The starting design is a minibinder of 91 residues, a small helical protein set against a thiol reductase thioredoxin from Gracilibacillus, of which the sequence shown may be one domain. Thioredoxins reduce disulfide bonds in other proteins using a pair of nearby cysteines. Structures and outcomes here are computed, not measured: each verdict on binding reflects how a structure prediction model rates the modelled interface.

Target sequence: MNEFGSIYYQEDLDHLIQNHTLSLLFVSQKNCSVCQSLLPLIKQVMQKYPMVKLGYIRADQFPSIAGIYSIFTAPAVLFFVEGKEYFRDVRFVPIQAFSEKVNKIYSHFY

Starting design: QDAEFAGLSPRERARRIAELTIDYLDEASDYLRNIGDISADYRVYFYAIADMARSTLERLAAAGLVPPELLDEGFAALRELRRLARRRFDQ

The two are predicted to dock like this:
């Protein structure tokens, strides 16, 4: 079952990114209806990619995330490959283009 | 969100918010114009964008810090996204 795990602390975020070949971070915010509507669509896409480890952050519950990753708006999706950020989509997430990027990377590893 | 606008005057911040809102609406509209088949599951996402934009533009209008022509551009972009979303999802 490929589900988002909530992350509140830097060490857990570092673990997600550094200890998995592929990981995806979804960054939300308090009272963000666009985030709430986007999350199920991202979950749908990610069902096809079970080896991608999924992390979820509410930026209001992890305020340092903005400074560390330069995340100034929600929603944001950040994709990491072997410990390094490979791409991000912020503000408007073009879901089919997002899915195509994930598929291309995933096919390289699996 | 307020960290993105640190150091801006109230007027500069309002203008930047209007510009970002228009960019959001235009990106969403371009997506709907250019995408072929699209799942009905995406309906809520596009309406959430439209509702957020409407709320933002109404607050900017009430504050009176943004030129009227920029607000007119914003509401025109909002009407276009809603037109496209209705055509894709409600017909």
């Amino acid at each position: 079952m490929n589900e988002f795990g909530s992350i509140y602390y830097q060490e857990d975020l570092d673990h997600l990114i550094q200890n998995h070949t592929l990981s995806l971070l979804f960054v939300s915010q308090k009272n963000c209806s666009v985030c709430q509507s986007l999350l199920p669509l991202i979950k749908q896409v990610m069902q096809k990619y079970p080896m991608v480890k999924l992390g979820y952050i509410r930026a209001d519950q992890f305020p340092s995330i903005a400074g560390i990753y330069s995340i100034f708006t929600a929603p944001a999706v950040l994709f990491f490959v072997e410990g390094k950020e490979y791409f991000r989509d912020v503000r408007f997430v073009p879901i089919q283009a997002f899915s195509e990027k994930v598929n291309k990377i995933y096919s390289h590893f699996y | 969100q307020d960290a993105e606008f640190a150091g801006l005057s109230p007027r500069e911040r309002a203008r930047r918010i209007a510009e970002l809102t228009i960019d959001y609406l235009d990106e969403a509209s371009d997506y709907l114009r250019n995408i072929g088949d699209i799942s009905a599951d995406y309906r809520v996402y596009f309406y959430a964008i439209a509702d957020m934009a409407r709320s933002t533009l109404e607050r900017l209008a009430a504050a009176g810090l943004v030129p009227p022509e920029l607000l007119d551009e914003g509401f025109a972009a909002l009407r276009e996204l809603r037109r496209l979303a209705r055509r894709r999802f409600d017909q």

The binder lays its first two helices over a patch of the target made of one helix (V34, S37, L38, L41, Q44), the strand residues F92, V93 and P94, and neighbors such as F72, R91, I95 and Q96. From binder helix 1, L20 and Y24 rest on the target's R91, E27 and A28 on F92, and Y31 on F92 and P94, with a side-chain hydrogen bond to the backbone of Q96. I35, in the loop that follows, meets Q96. From helix 2, D41 hydrogen-bonds to Q44, Y42 lies on L41 and I95, F46 on F92, A48 on V34, and I49 on V34 and F92. Y45 reaches V34, L38, L41, F92 and I95, and its side chain hydrogen-bonds to the backbone of V93.

Each variant below changes the running best, which at first is this starting design.

Q: The first variant combines E4G, D41N and I49D. In the binder, E4 sits in the leading loop and grazes the target's F72 and T73, D41 hydrogen-bonds to Q44, and I49 nestles against V34 and F92. How does the trio fare?

A: It is a far poorer predicted binder, and the running best stays. The model finds no placement it trusts, so there are no new contacts to read. I49D may contribute, since it sets a charge against greasy V34 and F92, but the variant cannot separate the three substitutions.

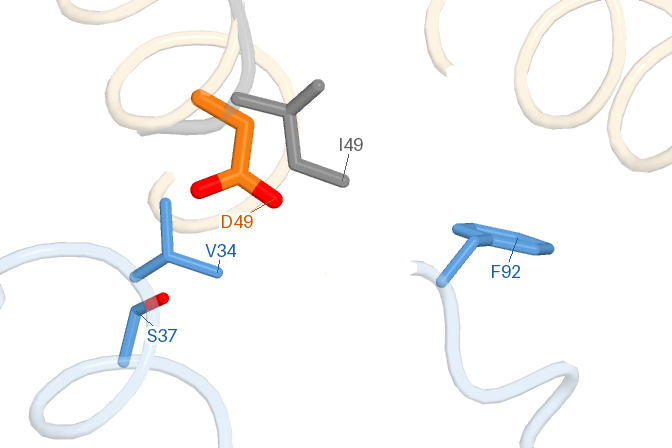
Close-up of I49D, with the old side chain in gray, the new one in orange and the target's V34, S37 and F92 in blue; the variant is laid onto the earlier design's pose. Throughout, dashed lines are the polar contacts of just the one model drawn; the discussion ignores those that don't recur across predictions.

Q: Next come Y24E, Y42V and A48Q. Y24 lies along the target's R91, Y42 covers L41 and I95, and little A48 sits on V34. What happens when all three change?

A: Computed binding goes down by a wide margin, so the running best is kept. Again the modelled placement is unreliable and shows no dependable contacts. One possible factor is A48Q, which brings a larger, polar side chain to V34, though the blame could lie with any of the three.

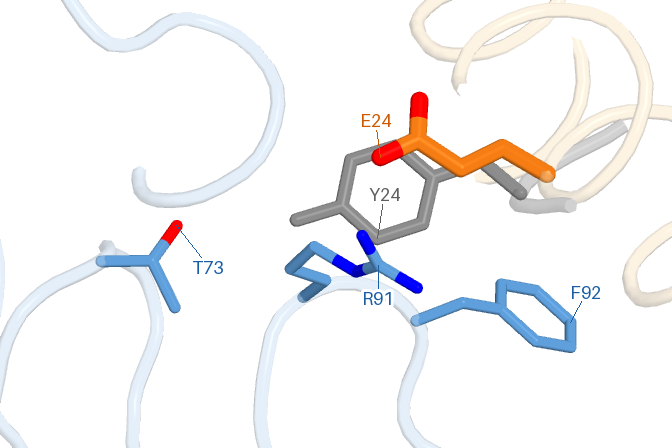
Close-up of Y24E with the target's T73, R91 and F92.

Q: Now three tyrosines change together: Y31W, Y42F and Y45F. Y31 touches the target's F92 and P94 and hydrogen-bonds to the backbone of Q96; Y42 meets L41 and I95; Y45 touches V34, L38, L41, F92 and I95 and hydrogen-bonds to the backbone of V93. Are other aromatic rings good enough?

A: The variant ranks as a far poorer predicted binder, and the running best does not move. No trustworthy pose emerges. Rings remain at all three positions but the tyrosine hydroxyls are gone, so lost hydrogen bonding is a reasonable suspicion. Which position matters is not yet clear.

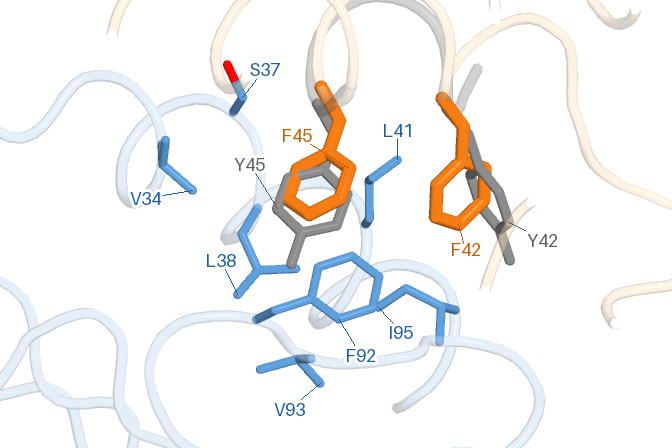
Close-up of Y45F and Y42F with the target's V34, S37, L38, L41, F92, V93 and I95.

Q: A single substitution follows, A3L. A3 is in the binder's leading loop and only brushes the target's F72. Does a bigger greasy side chain help here?

A: Computed binding is about the same, so the substitution is not carried forward. L3 does make a fuller contact with F72, as its size would suggest. That added touch appears to be worth little at this edge of the interface.

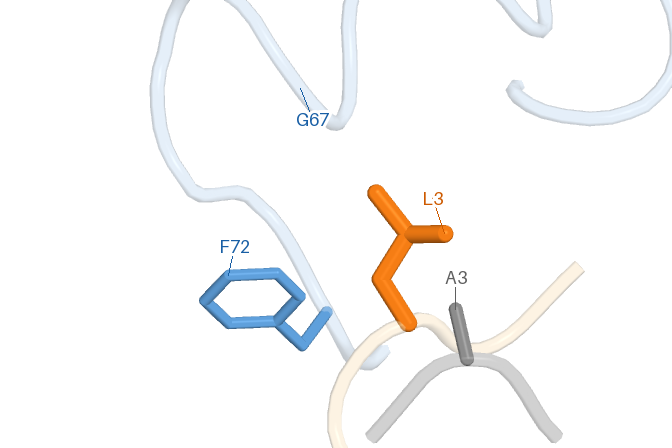
Close-up of A3L with the target's G67 and F72.

Q: Here Y45F is tried alone. Y45, on helix 2, rests among the target's V34, L38, L41, F92 and I95 while its side chain hydrogen-bonds to the backbone of V93. How much rides on one hydroxyl?

A: A great deal, by the model's account: the variant is a far poorer predicted binder, and the running best stays. No dependable placement is left. Phenylalanine keeps the ring but cannot make the hydrogen bond to V93, which is the likely reason. This loss alone could account for the earlier three-tyrosine variant, leaving Y31W and Y42F unjudged.

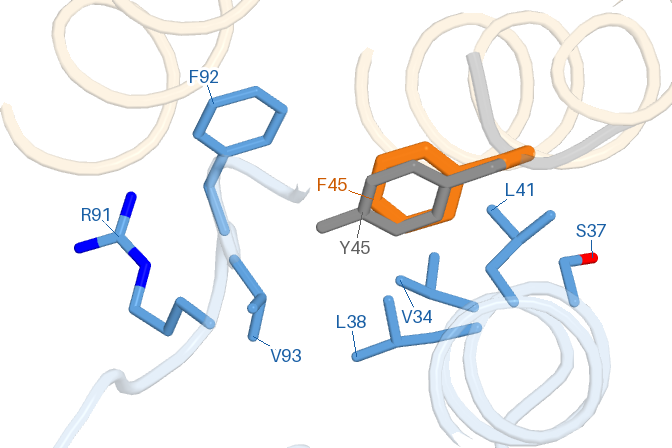
Close-up of Y45F with the target's V34, S37, L38, L41, R91, F92 and V93.

Q: Y42E swaps an aromatic ring for a charged side chain. Y42, on helix 2, lies against the target's L41 and I95, both greasy. Which way does this go?

A: Computed binding goes up, and by a lot, so Y42E becomes part of the running best. E42 still touches L41 and I95, so the contacts themselves do not explain the gain. Perhaps the side chain's charged end stays in water while the rest of it lies along the two residues.

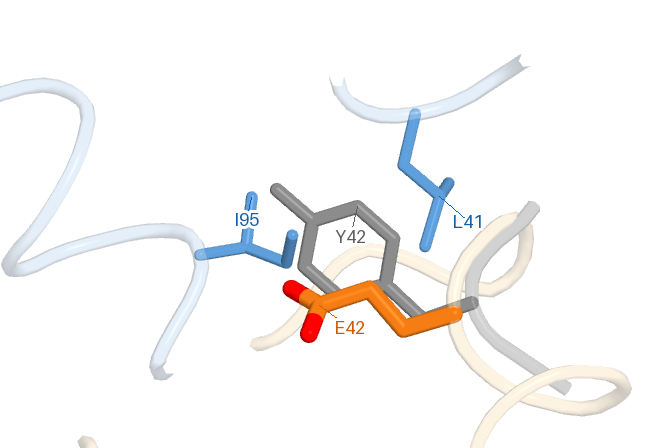
Close-up of Y42E with the target's L41 and I95.

Q: With E42 in place, the next variant joins A3L, D41V and F46Q. In the running best A3 now rests on the target's F72, D41 lightly touches L41 and Q44, and F46 lies on F92. What does the combination do?

A: It is a much poorer predicted binder, and the running best holds. The model loses its confident placement. A3L was neutral alone on the earlier design, so suspicion falls on the other two; F46Q, for instance, gives up an aromatic ring facing F92. The variant does not say which is at fault.

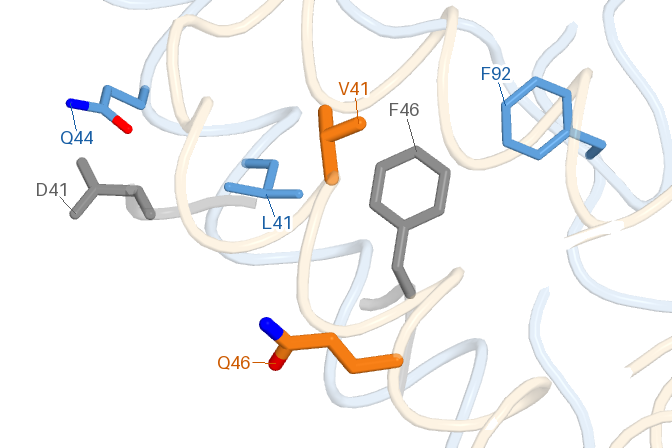
Close-up of D41V and F46Q with the target's L41, Q44 and F92, the variant laid onto the earlier design's pose.

Q: E27A, V44S and Y45W arrive together. E27 sits on the target's F92, V44 skims S37, and Y45 touches V34, L38, L41 and F92 while hydrogen-bonding to the backbone of V93. Can the larger ring of tryptophan stand in for tyrosine?

A: Not in this company: computed binding drops far down, and the running best is unchanged. There is no reliable pose to inspect. Tryptophan is bulkier than tyrosine and has no hydroxyl, which may hurt at position 45, but the other two substitutions are not cleared.

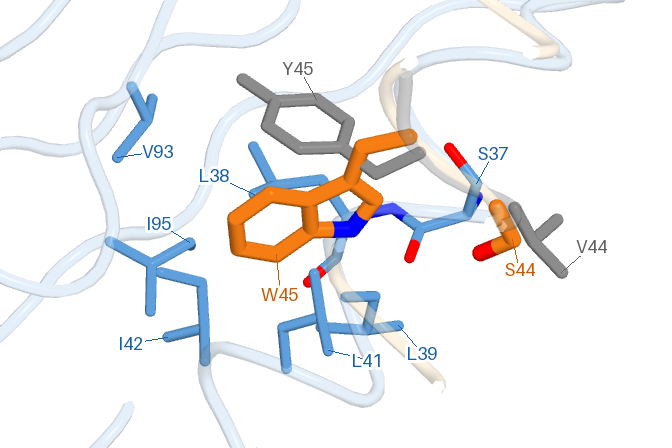
Close-up of Y45W and V44S with the target's S37, L38, L39, L41, I42, V93 and I95, the variant laid onto the earlier design's pose.

Q: This variant makes helix residues greasier: E27I, E42A and V44I. E27 lies on the target's F92, E42 on L41 and I95, and V44 just reaches S37. Is more hydrophobic surface an advantage?

A: The result is a far poorer predicted binder, so nothing is carried forward. This time the pose is readable. I27 stays on F92 and I44 settles onto S37, while L20 gains a backbone hydrogen bond to R91. But A42 only skims L41 and no longer meets I95, and A3 loses F72. The removal of two negative charges may matter too; the shares are unknown.

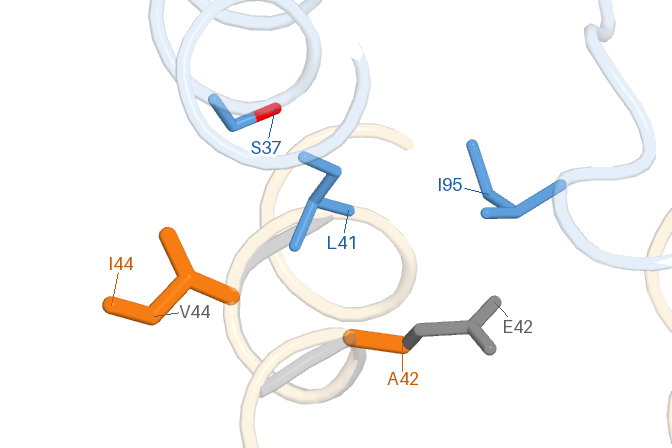
Close-up of E42A and V44I with the target's S37, L41 and I95.

Q: D2E, A28S and E42A are next. D2, in the leading loop, has no steady target contact; A28 sits on the target's F92; E42 covers L41 and I95. What do these modest changes in size add up to?

A: Computed binding falls steeply, and the running best remains. No confident arrangement survives. E42A shortens a side chain and removes its charge, and A28S puts a polar group against F92; either could be involved, and the variant does not isolate them.

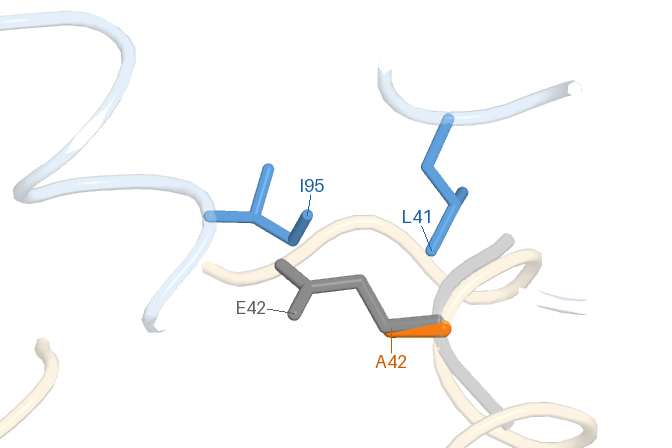
Close-up of E42A with the target's L41 and I95, the variant laid onto the earlier design's pose.

Q: Now D2W, A28F and Y31L. D2 still has no steady partner, A28 rests on the target's F92, and Y31 touches F92, P94 and Q96 and hydrogen-bonds to the backbone of Q96. Do bulkier greasy groups near F92 pay for the missing tyrosine?

A: They do not: this is a far poorer predicted binder, and the running best is retained. The model cannot place it with confidence. Leucine has no hydroxyl to replace Y31's hydrogen bond, a likely cost, while the large ring of F28 may also be unwelcome.

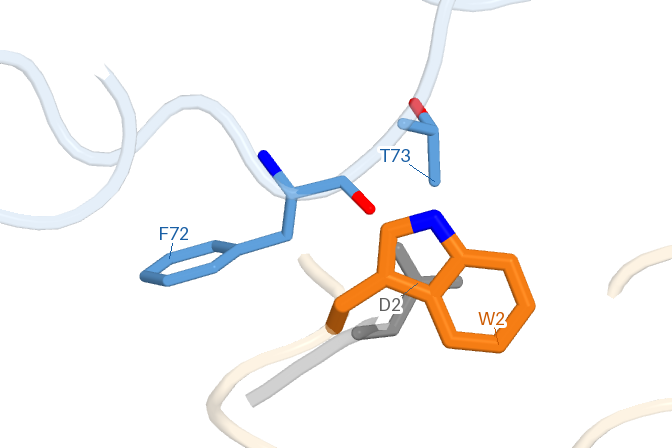
Close-up of D2W with the target's F72 and T73, the variant laid onto the earlier design's pose.

Q: E27S stands alone. E27, on helix 1, lies against the target's F92. What does a small, uncharged side chain do there?

A: It is a poorer predicted binder, a plain loss though not a collapse, and the running best stays. S27 only grazes F92, and elsewhere E42 loses its contact with I95. Serine is shorter and uncharged, so it probably offers F92 less cover; the lost charge may count as well.

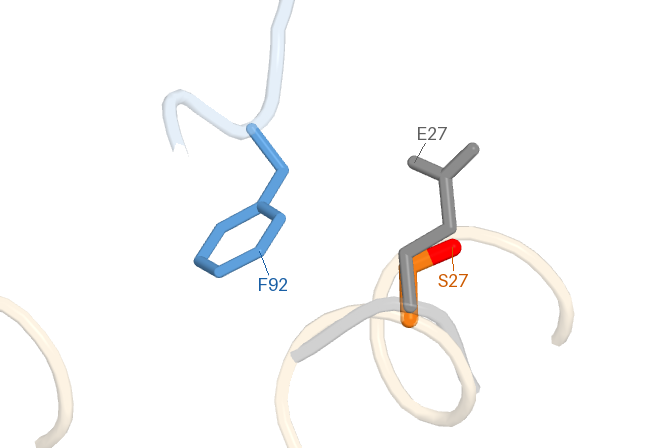
Close-up of E27S with the target's F92.

Q: A3L returns, now with E42 in the background. A3 rests on the target's F72. Does the new setting alter its effect?

A: Computed binding barely shifts, and the running best keeps A3. L3 also rests on F72, while E42 drops its contact with I95. Since the same residue is touched before and after, extra size seems to buy little here.

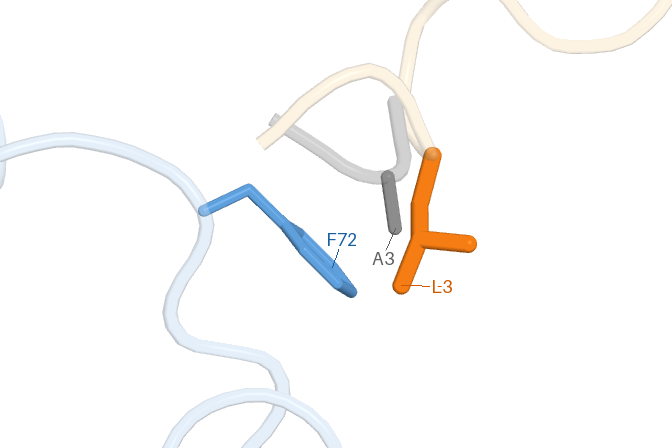
Close-up of A3L with the target's F72.

Q: L20I, Y24D and Y45R are combined. L20 skims the target's R91, Y24 lies on R91 and F92, and Y45 holds V34, L38, L41 and F92 along with the hydrogen bond to the backbone of V93. Can charged side chains serve at these places?

A: The variant is a far poorer predicted binder, leaving the running best as it is. No reliable contacts remain. Y45R probably weighs heavily, since it puts a positive charge among greasy residues, yet the other two changes travel with it.

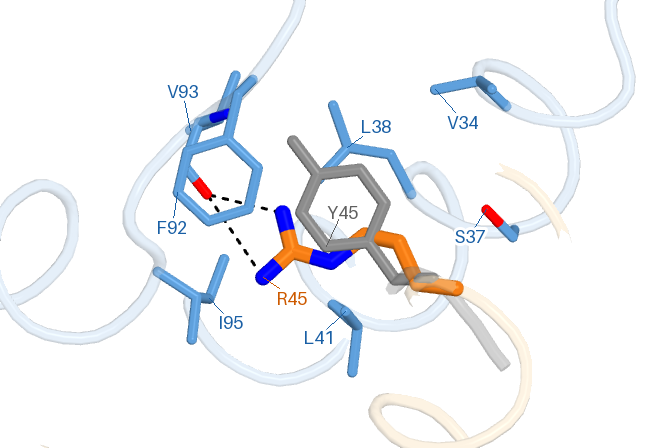
Close-up of Y45R with the target's V34, S37, L38, L41, F92, V93 and I95.

Q: A3E, I35W and E42I come next. A3 touches the target's F72, I35 sits on Q96, and E42 lies on L41 and I95. Does a wider reach at the loop help?

A: Computed binding goes far down despite a readable pose, and the running best stands. E3 keeps F72, and W35 holds Q96 and adds E100. I42, however, touches L41 but not I95. Losing the charge at 42 may be part of the cost, though the three effects cannot be separated.

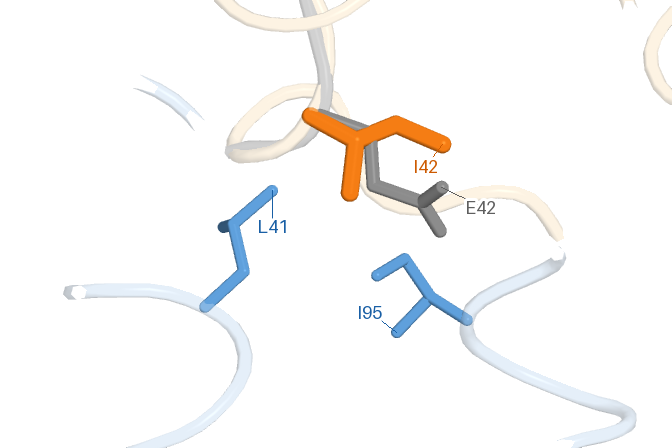
Close-up of E42I with the target's L41 and I95.

Q: I35N, D41Y and Y45V follow. I35 rests on the target's Q96, D41 lightly meets L41 and Q44, and Y45 has its cluster of V34, L38, L41 and F92 plus the backbone hydrogen bond to V93. Is a small greasy side chain enough at 45?

A: As combined here, no: it is a far poorer predicted binder, and the running best persists. The modelled pose is not dependable. Valine lacks both the ring and the hydroxyl of tyrosine, a plausible cause, with the substitutions at 35 and 41 still unresolved.

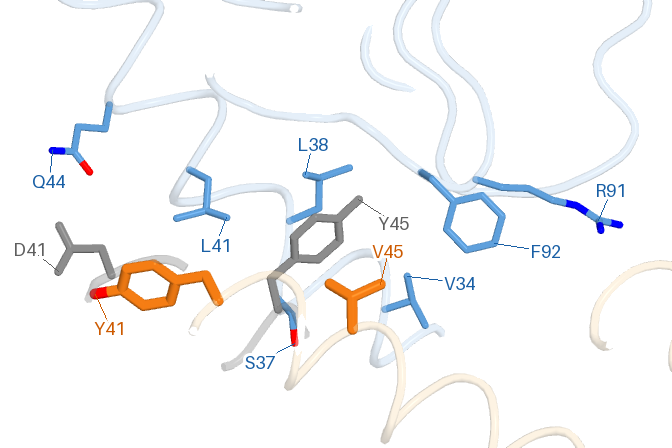
Close-up of Y45V and D41Y with the target's V34, S37, L38, L41, Q44, R91 and F92.

Q: A28I is tested alone. A28, on helix 1, sits directly on the target's F92. Is there room for a larger greasy side chain?

A: Seemingly not: the variant is a far poorer predicted binder, and the running best keeps A28. I28 still touches F92. Y31 gains a side-chain hydrogen bond to the backbone of I95 and Y45 meets S37, but A3 loses F72 and E42 loses I95. The extra bulk probably disturbs how the binder sits.

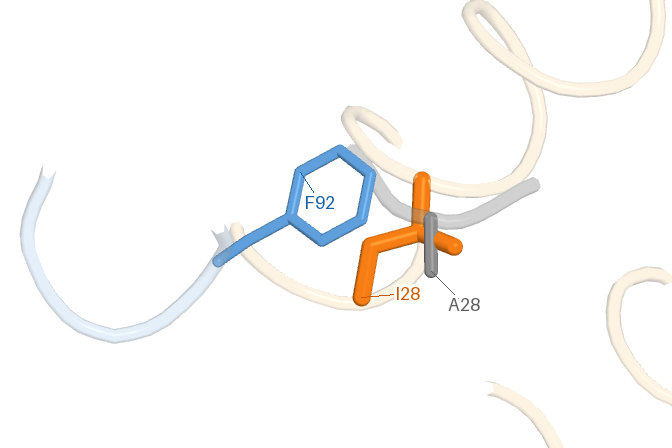
Close-up of A28I with the target's F92.

Q: Y24M, V44P and R86V change together. Y24 rests on the target's R91 and F92, V44 skims S37, and R86, on helix 3, has no steady target contact. What comes of them?

A: This is a better predicted binder, and all three substitutions enter the running best. The contacts do not explain it: M24 merely grazes R91 and F92, P44 still just skims S37, and V86 touches nothing steadily. The gain belongs to the set, with no way to credit one member.

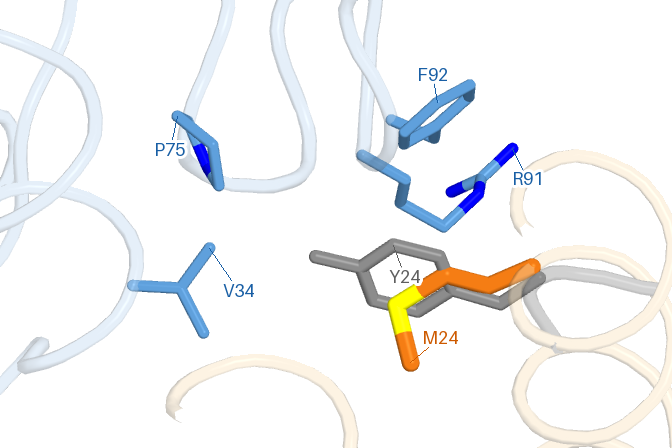
Close-up of Y24M with the target's V34, P75, R91 and F92.

Q: A3L is tried on this updated background. A3 lies on the target's F72. Does leucine do more here?

A: Computed binding is about level, so A3 stays in the running best. L3 rests on F72 as alanine does, and D41 picks up a hydrogen bond to Q44. Neither the added size nor that new bond brings a visible benefit.

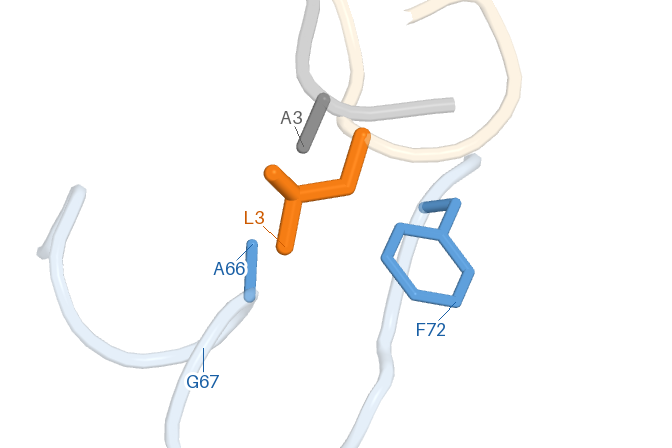
Close-up of A3L with the target's A66, G67 and F72.

The overall best is therefore the variant that added Y24M, V44P and R86V to Y42E, and it is a far better predicted binder than the starting design. In its confidently modelled interface, E4 forms a salt bridge with the target's R91 and also touches F72, D37 makes a backbone hydrogen bond to Q96, and M52 joins A48 and I49 on V34.

Final design: QDAEFAGLSPRERARRIAELTIDMLDEASDYLRNIGDISADERPYFYAIADMARSTLERLAAAGLVPPELLDEGFAALRELRRLAVRRFDQ

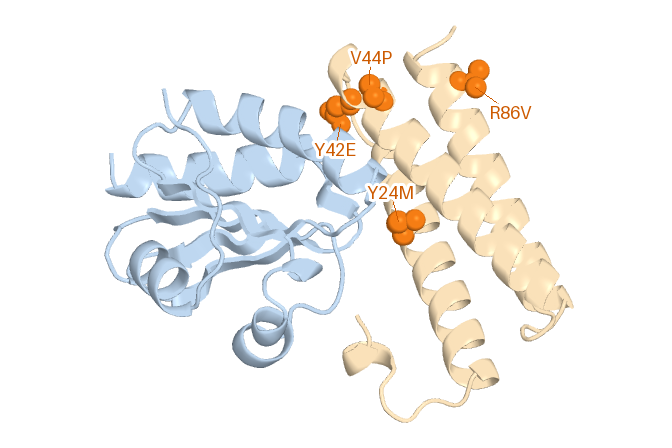
The whole final complex, with the target in pale blue, the binder in pale orange, and the side chains that differ from the start, at 24, 42, 44 and 86, as orange spheres.

What does this target want from a binder? The predictions favor a tyrosine at 45, where a ring sits among V34, L38, L41, F92 and I95 and a hydroxyl bonds to the backbone of V93. Y45F alone is enough to undo the modelled complex, and W, R and V all appear in variants that fail. Y31 plays a similar double role at F92, P94 and Q96; W and L fare badly there, but only in company.

Against F92, the predictions favor a small residue at 28. Isoleucine alone costs a great deal, while serine and phenylalanine appear only in failed combinations. E27 is also worth keeping: serine alone weakens computed binding, though E27 is not among the main contacts of the final model. F46, I49 and A48 supply greasy cover over F92 and V34, and polar or charged replacements there are best avoided, a lesson drawn only from combined variants.

At 42, near L41 and I95, glutamate is strongly favored over tyrosine. Alanine and isoleucine look worse than glutamate, but neither is tested alone. Position 3 tolerates alanine or leucine equally, so filling space by F72 is no priority. Changes at 35 and 41 appear only in failing groups, which argues for caution, not a rule. The set Y24M, V44P and R86V is best treated as a unit. Overall, the predictions favor a snug, greasy center with well-placed tyrosine hydroxyls and a charged residue at 42, and they warn against adding bulk at 28 or charge in the center.